# Mutational analysis of a minibinder against UPF0235 protein GOHSU_12_00540

The target is UPF0235 protein GOHSU_12_00540 from Actinomycetes.

Target sequence: MAAAPQQIAVTVKPNSKKGPLVQTGPDGALTVYVREPATEGKANKAVGVLLAEHFGVPKSAVVLVGGATSRLKRFRIR

Starting binder sequence: MIRELIERLVRAMDRDNEAEIQAVAKELYEIASGPDGGRLFREMYAIFNELTGGLYTAYFLFLLIFNDYVPDDEQPEAYYRLMAQ

Folding the sequences together gives this model.
């Protein structure tokens, strides 16, 4: 079992027909595609669900800690 | 100066100030897309990494700077090309 990082940064692509998808890129960076719009936290919630699945942790373990209105978001994983 | 710009970027990130992030990113883009851009970008990351305590990859900084200027599908290749300079 790989240790989940204490904090991760991801790029989010909202309103994307590619979603739901987590894509690994350079340096192990994650790009997360979701169908939900960026408004009212809908994309943020969907991204949290996909990250929880990706890391094999409960949804409650994935917390947005920065970049709420940015495509470049930071999450804490406990 | 590169250090001042990176300090501004980190402060803007800490304040979640998207407009200031974009403004600084444009200045950094002009530097990193010009002559000697790969070396200068690596200098940017060295400072960024120092100021953020190692929380972010070089690719994350690349995206902060280049996201608005490089199509999504081309971003990984553009990153590797920059790093190879």
């Amino acid at each position: 079992m790989a240790a989940a990082p204490q904090q991760i940064a991801v790029t989010v692509k909202p309103n994307s027909k590619k979603g739901p998808l987590v894509q690994t890129g350079p340096d192990g960076a994650l790009t997360v595609y979701v169908r939900e719009p960026a408004t009212e936290g809908k994309a943020n919630k969907a991204v949290g669900v996909l990250l929880a699945e990706h890391f094999g942790v409960p949804k409650s373990a994935v917390v947005l800690v920065g970049g709420a209105t940015s495509r470049l978001k930071r999450f804490r994983i406990r | 100066m590169i250090r001042e710009l990176i300090e501004r970027l980190v402060r803007a990130m800490d304040r979640d100030n998207e407009a200031e992030i974009q403004a600084v990113a444009k200045e950094l883009y002009e530097i990193a897309s010009g002559p000697d851009g790969g070396r200068l970008f690596r200098e940017m990351y060295a400072i960024f990494n120092e100021l953020t305590g190692g929380l972010y990859t070089a690719y994350f900084l690349f995206l902060l700077i280049f996201n608005d200027y490089v199509p999504d599908d081309e971003q990984p290749e553009a990153y590797y090309r920059l790093m190879a300079q």

All structures and binding outcomes described here are computed by a model, and none is measured.

## 1. M13F, Y59H and Y80E

The variant with M13F, Y59H and Y80E is far less likely to bind, by the model, than the starting design, which serves as the template. It cannot be placed reliably on the target. In the template, Tyr59 of helix 4 rests against target Pro26, Asp27 and Ala29, and its backbone hydrogen-bonds to Asp27. Binder Tyr80 in helix 5 also covers Pro26, while Met13 in helix 1 only grazes target Arg74. Rings stack well on proline, so shrinking one and replacing another with a charge may weaken this patch.

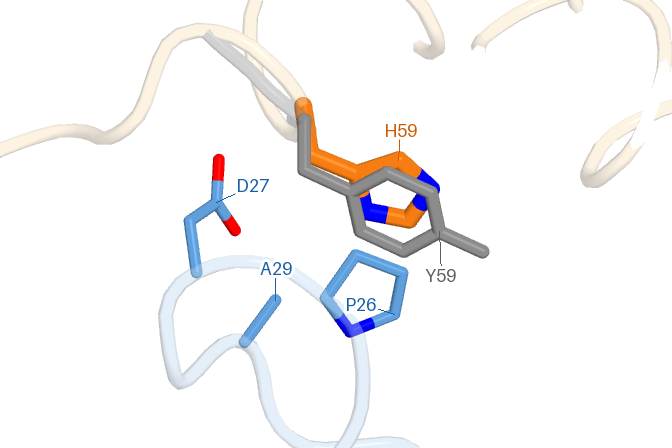
Y59H near target Pro26, Asp27 and Ala29, with the old side chain gray, the new one orange and target residues blue. Here and below, any dashes link polar atoms that lie close in one sampled model; the text goes by what most predictions agree on, which may be fewer bonds.

## 2. D16N, Y59K and L64F

Combining D16N, Y59K and L64F gives a large predicted loss, with no dependable bound structure. In the template, loop residue Asp16 hydrogen-bonds to the backbone of target Gly67, and Leu64 of helix 4 meets target Leu72. Asparagine removes a charge, phenylalanine adds bulk, and lysine lacks the flat face of Tyr59. Any of these could be responsible.

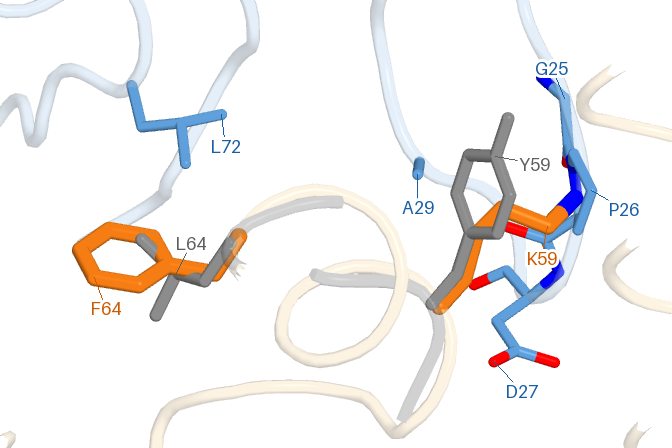
Y59K and L64F laid onto the template's pose, near target Pro26, Asp27, Ala29 and Leu72.

## 3. M13Q and Y59I

With M13Q and Y59I, predicted affinity is much lower, and the binding mode becomes uncertain. Because binder Met13 contributes little contact, suspicion falls on position 59, where hydrophobicity alone may not replace the tyrosine ring over target Pro26. An effect of M13Q on the fold remains possible.

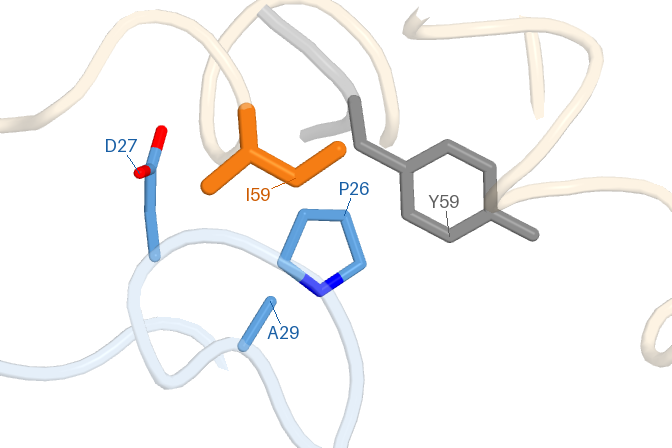
Y59I beside target Pro26, Asp27 and Ala29.

## 4. D73E and Y80V

The helix 5 mutations D73E and Y80V leave predicted affinity essentially unchanged. Binder Asp73 forms a salt bridge with target Lys18 and Tyr80 touches target Pro26, but neither replacement keeps a lasting contact. Elsewhere, binder Glu18 settles against target Ser70. Both lost interactions therefore seem dispensable, although the template is retained.

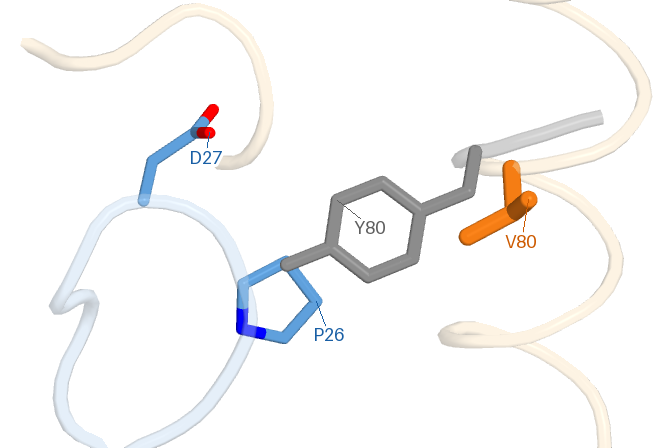
Y80V near target Pro26 and Asp27.

## 5. F60E, L64V and D72L

The variant carrying F60E, L64V and D72L is far inferior by the score. No trustworthy complex emerges. The template's Phe60, in helix 4, lies against target Ala9 and Leu72, so glutamate would bring a charge to a nonpolar strand surface, while valine shortens the neighboring Leu64. Leucine also cannot make the salt bridges from binder Asp72, in helix 5, to target Lys13 and Arg71. These effects cannot be separated.

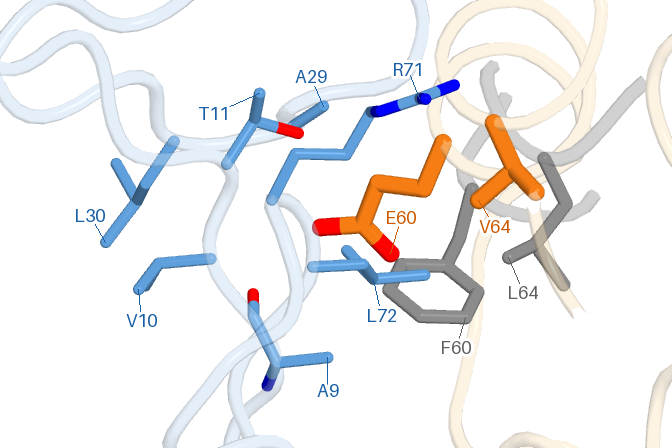
F60E and L64V with nearby target residues, including Ala9, Arg71 and Leu72.

## 6. Q22L, L64G and N67E

Together, Q22L, L64G and N67E produce a predicted gain. In helix 4, binder Asn67 hydrogen-bonds to target Arg71, whereas Glu67 forms a salt bridge with it and also lies against target Lys13. Gly64 gives up the leucine's contact with target Leu72 but hydrogen-bonds to Arg71 through its backbone. Leu22, in helix 2, brushes Arg71 where glutamine had no stable contact. Binder Met13 now reaches Leu72, and Asp16 adds contacts with target Gly67 and the Ala68 backbone.

Charge complementarity is a plausible cause, though no mutation is isolated. This variant becomes the template.

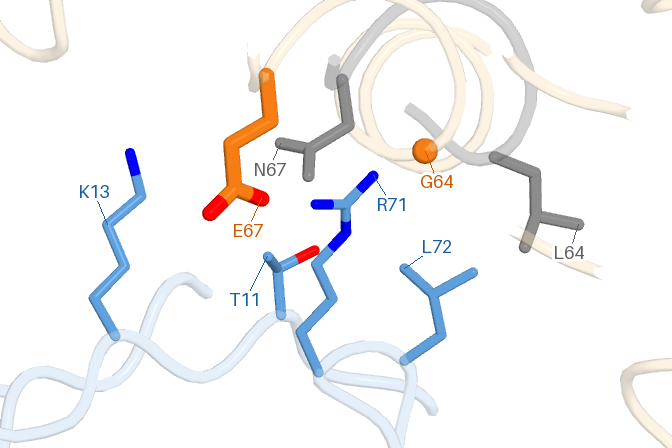
N67E and L64G near target Thr11, Lys13, Arg71 and Leu72.

## 7. E67F and Y79A

Introducing E67F and Y79A makes the binder much less likely to bind, by the model, which finds no convincing placement. Phenylalanine cannot keep the salt bridge from Glu67 to target Arg71. Alanine removes the ring of Tyr79, in helix 5, which contacts target Pro26 and Asp27 and hydrogen-bonds to the latter. Either loss could matter.

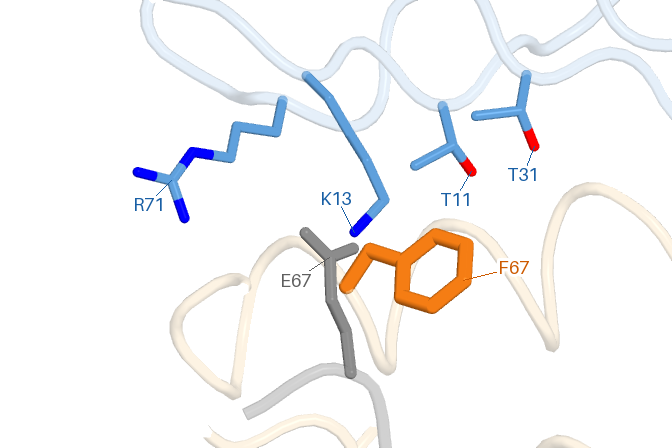
E67F near target Thr11, Lys13, Thr31 and Arg71.

## 8. T57V

T57V alone causes a large predicted loss and leaves the pose unresolved. Binder Thr57 sits in the loop before helix 4, against target Asp27. Valine has nearly the same shape but exchanges a hydroxyl for a methyl group. The hydroxyl may suit the acidic neighbor or stabilize the loop, but the contacts do not explain so large an effect.

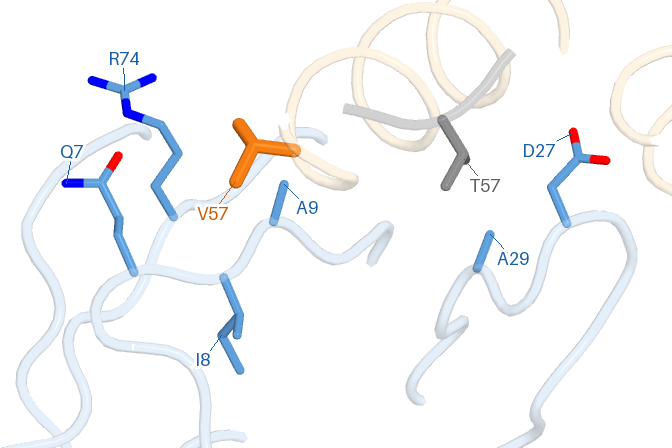
T57V laid onto the template's pose, with target residues including Asp27 and Ala29.

## 9. E18L and Y56R

Predicted affinity is far lower for E18L with Y56R, and no reliable arrangement is found. Binder Glu18, in helix 2, makes a hydrogen bond to target Ser70 that a leucine side chain cannot form. Loop residue Tyr56 rests on target Ala9 and Arg74 and hydrogen-bonds to Arg74, which could repel an arginine in its place.

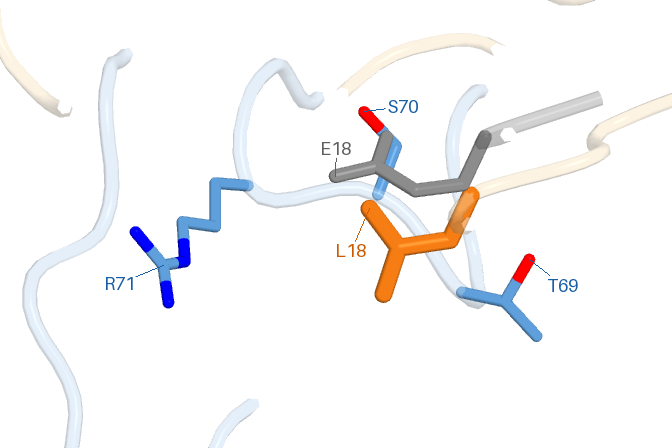
E18L beside target Thr69, Ser70 and Arg71.

## 10. F60Q

The single mutation F60Q is superior by the score. Binder Phe60 contacts target Ala9, Val10 and Leu72. Glutamine keeps Ala9 and Leu72, exchanges Val10 for Ala29, and adds a hydrogen bond to the Ala9 backbone. A neutral amide can satisfy an exposed backbone group on a strand, which phenylalanine cannot, and this probably underlies the improvement.

Nearby, binder Leu55 reaches target Ile8 and Tyr56 reaches target Leu72. Binder Met13 loses most of its contact with Leu72, and Glu18 loses its hydrogen bond to target Ser70. F60Q joins the template.

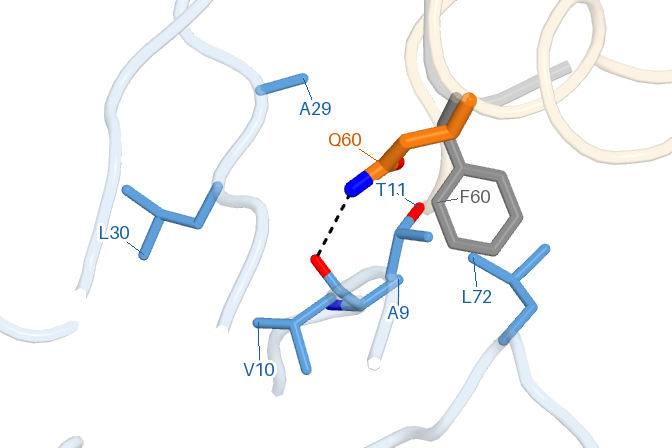
F60Q among target residues including Ala9, Val10, Ala29 and Leu72.

## 11. L55S, Y59I and E67R

A large predicted loss follows L55S, Y59I and E67R, with no credible pose. Serine is probably too small to replace loop residue Leu55 across target Gln7, Ile8, Ala9 and Arg74. Isoleucine again removes the binder's Tyr59 ring, and arginine replaces the Glu67 salt bridge with a like charge facing target Arg71.

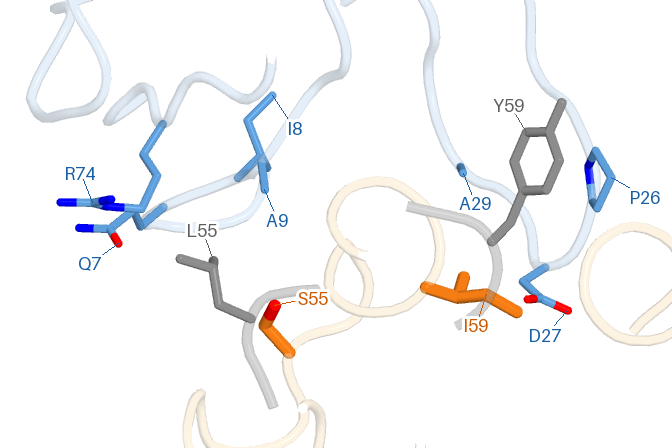
L55S and Y59I laid onto the template's pose, with target residues including Gln7, Ile8, Pro26 and Arg74.

## 12. L55I, L63M and Q75E

The variant with L55I, L63M and Q75E is inferior by the score. Binder Ile55 retains target Gln7 and Arg74 but loses Ile8 and Ala9. Met63, in helix 4, touches target Thr11 as leucine does. In helix 5, Glu75 turns glutamine's hydrogen bond with target Lys13 into a salt bridge.

Binder Glu67 also pairs with Lys13, but binder Asp72 loses its bridge to target Lys18, and Thr57 and Gln60 lose target Ala29 and Leu72, respectively. The added charge pairs seem not to compensate for poorer packing along the strands.

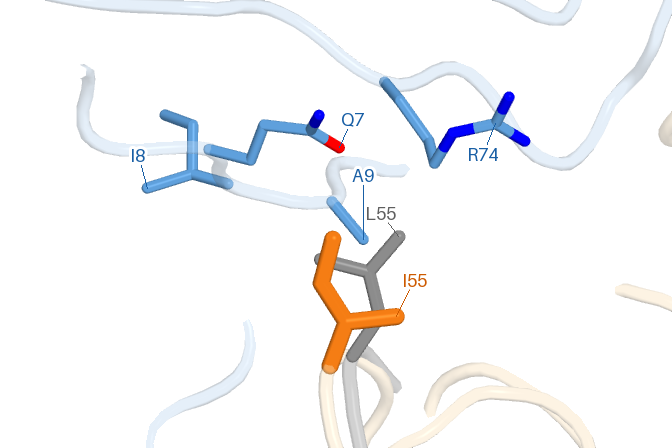
L55I near target Gln7, Ile8, Ala9 and Arg74.

## 13. M13W, L63Q and D72W

The combination M13W, L63Q and D72W is far less likely to bind, by the model. Its position on the target is undetermined. The template's Asp72 forms salt bridges with target Lys13 and Lys18 and hydrogen-bonds to Tyr33, a network that bulky, uncharged tryptophan is unlikely to sustain. Binder Gln63 also makes the contact site for target Thr11 more polar, and Trp13 may crowd the binder's fold.

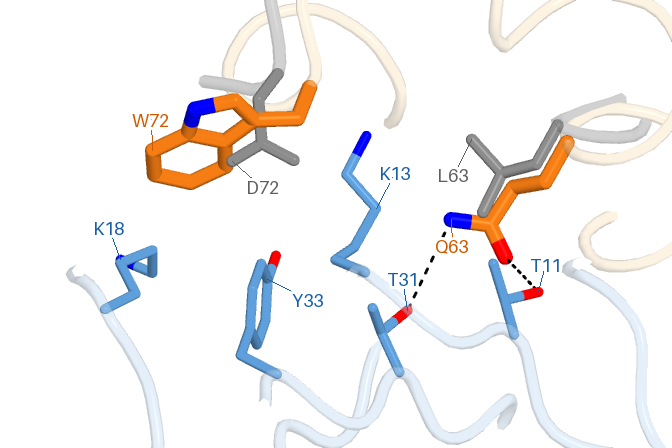
D72W and L63Q near target Thr11, Lys13, Lys18, Thr31 and Tyr33.

## 14. Y79H

With Y79H alone, predicted affinity is much lower, and the model cannot settle on a complex. Binder Tyr79 both covers target Pro26 and hydrogen-bonds to Asp27. Histidine is aromatic and polar, but probably too short to do both. The loss of this tyrosine could thus be enough to explain the outcome of variant 7.

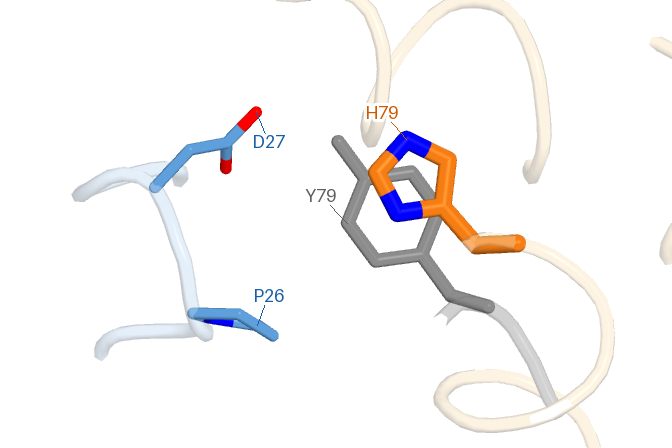
Y79H beside target Pro26 and Asp27.

## 15. G64L and D68N

G64L and D68N yield a large predicted gain. Binder Gly64 has no lasting contact in this template, and the restored leucine meets target Leu72 again. Leucine should also stabilize helix 4 better than glycine. In the following loop, Asn68 gives up aspartate's salt bridge to target Arg71 and only skims it, while binder Asp16 gains contact with target Ala68.

Renewed hydrophobic packing is the more evident explanation, suggesting that variant 6 may have improved despite L64G, although D68N could contribute. Both mutations enter the template.

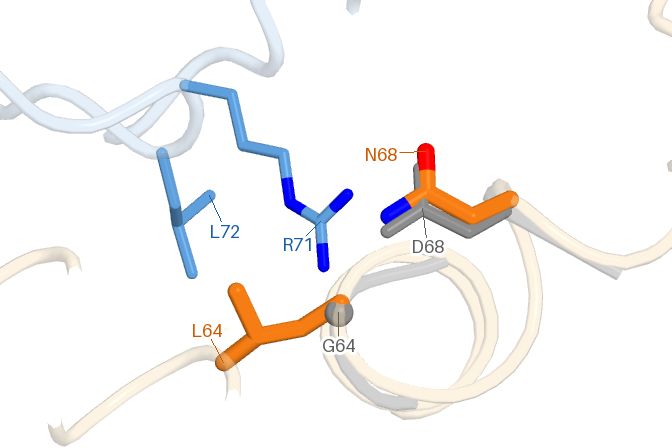
D68N and G64L near target Arg71 and Leu72.

## 16. D16I, L22I and D72N

The variant bearing D16I, L22I and D72N is far inferior by the score. Binder Asp16 lies along target Gly67 to Thr69, hydrogen-bonding to the backbones of Ala68 and Thr69 and to the Thr69 side chain. Isoleucine loses these bonds and only grazes the loop. Binder Asn72 hydrogen-bonds to target Lys13 and Tyr33 but forfeits both lysine salt bridges, and Leu55 loses target Ile8. Neither residue at binder position 22 makes lasting contact, so the lost aspartates are the likelier causes.

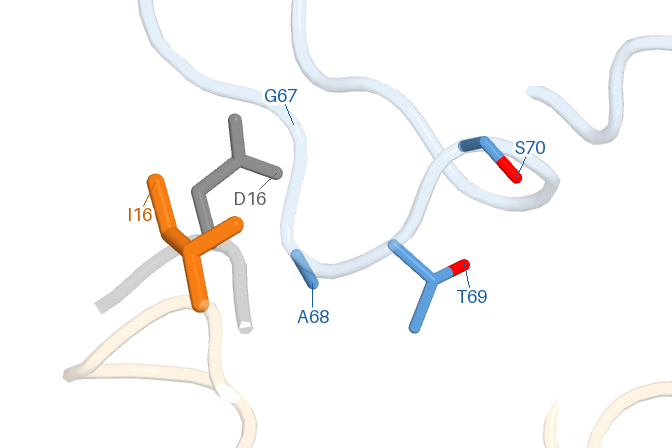
D16I along target Gly67, Ala68, Thr69 and Ser70.

## 17. E18I, L22N and D72E

E18I, L22N and D72E give a predicted loss. Binder Glu72 keeps aspartate's interactions with target Lys18 and Tyr33 but loses the salt bridge to Lys13, suggesting that length matters as well as charge. Binder Ile18 adds target Ser70 to glutamate's contact with Thr69, and Asn22 brushes target Arg71. Meanwhile, binder Asp16 loses its packing against Ala68 and its own backbone's hydrogen bond to Thr69, which may also contribute.

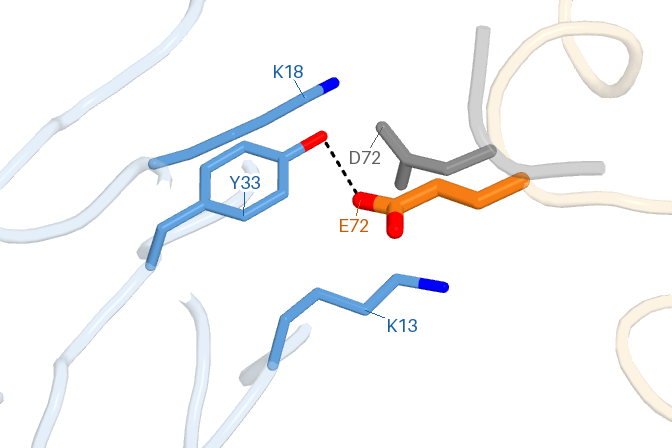
D72E near target Lys13, Lys18 and Tyr33.

## What the predictions favor

The best design is variant 15, which differs from the start by Q22L, F60Q, N67E and D68N. Its predicted affinity is far higher, and its interface is modelled with confidence.

Final binder sequence: MIRELIERLVRAMDRDNEAEILAVAKELYEIASGPDGGRLFREMYAIFNELTGGLYTAYQLFLLIFENYVPDDEQPEAYYRLMAQ

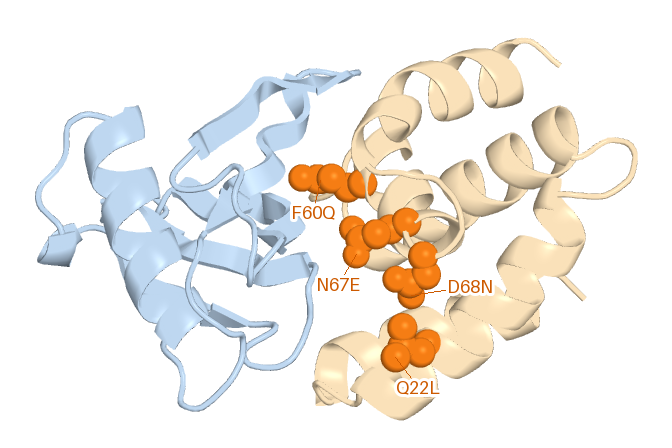
The final complex, with the target pale blue, the binder pale orange and side chains that differ from the start as orange spheres.

Along the target's strands, the predictions favor nonpolar packing combined with a backbone hydrogen bond. Binder Leu55 and Tyr56 cover the surface from target Gln7 to Ala9 and Arg74, Leu63 meets Thr11, Leu64 meets target Leu72, and the neutral amide of Gln60 engages the Ala9 backbone. Around target Pro26 and Asp27, they favor binder Thr57, Tyr59 and Tyr79. Single mutations support positions 57, 60 and 79, whereas the other preferences are inferred from combined changes.

The target's polar sites appear to want well-placed acids: binder Asp16 for the Gly67 to Thr69 loop, Glu67 for Arg71, and Asp72 for Lys13, Lys18 and Tyr33. Binder Asp73 and Tyr80 seem more replaceable.

The predictions argue against replacing binder Tyr59 or Tyr79, removing the Thr57 hydroxyl, altering Asp16 or Asp72, or placing positive charges opposite target Arg71 and Arg74. Extra salt bridges appear to be a poor trade for close packing on the strands.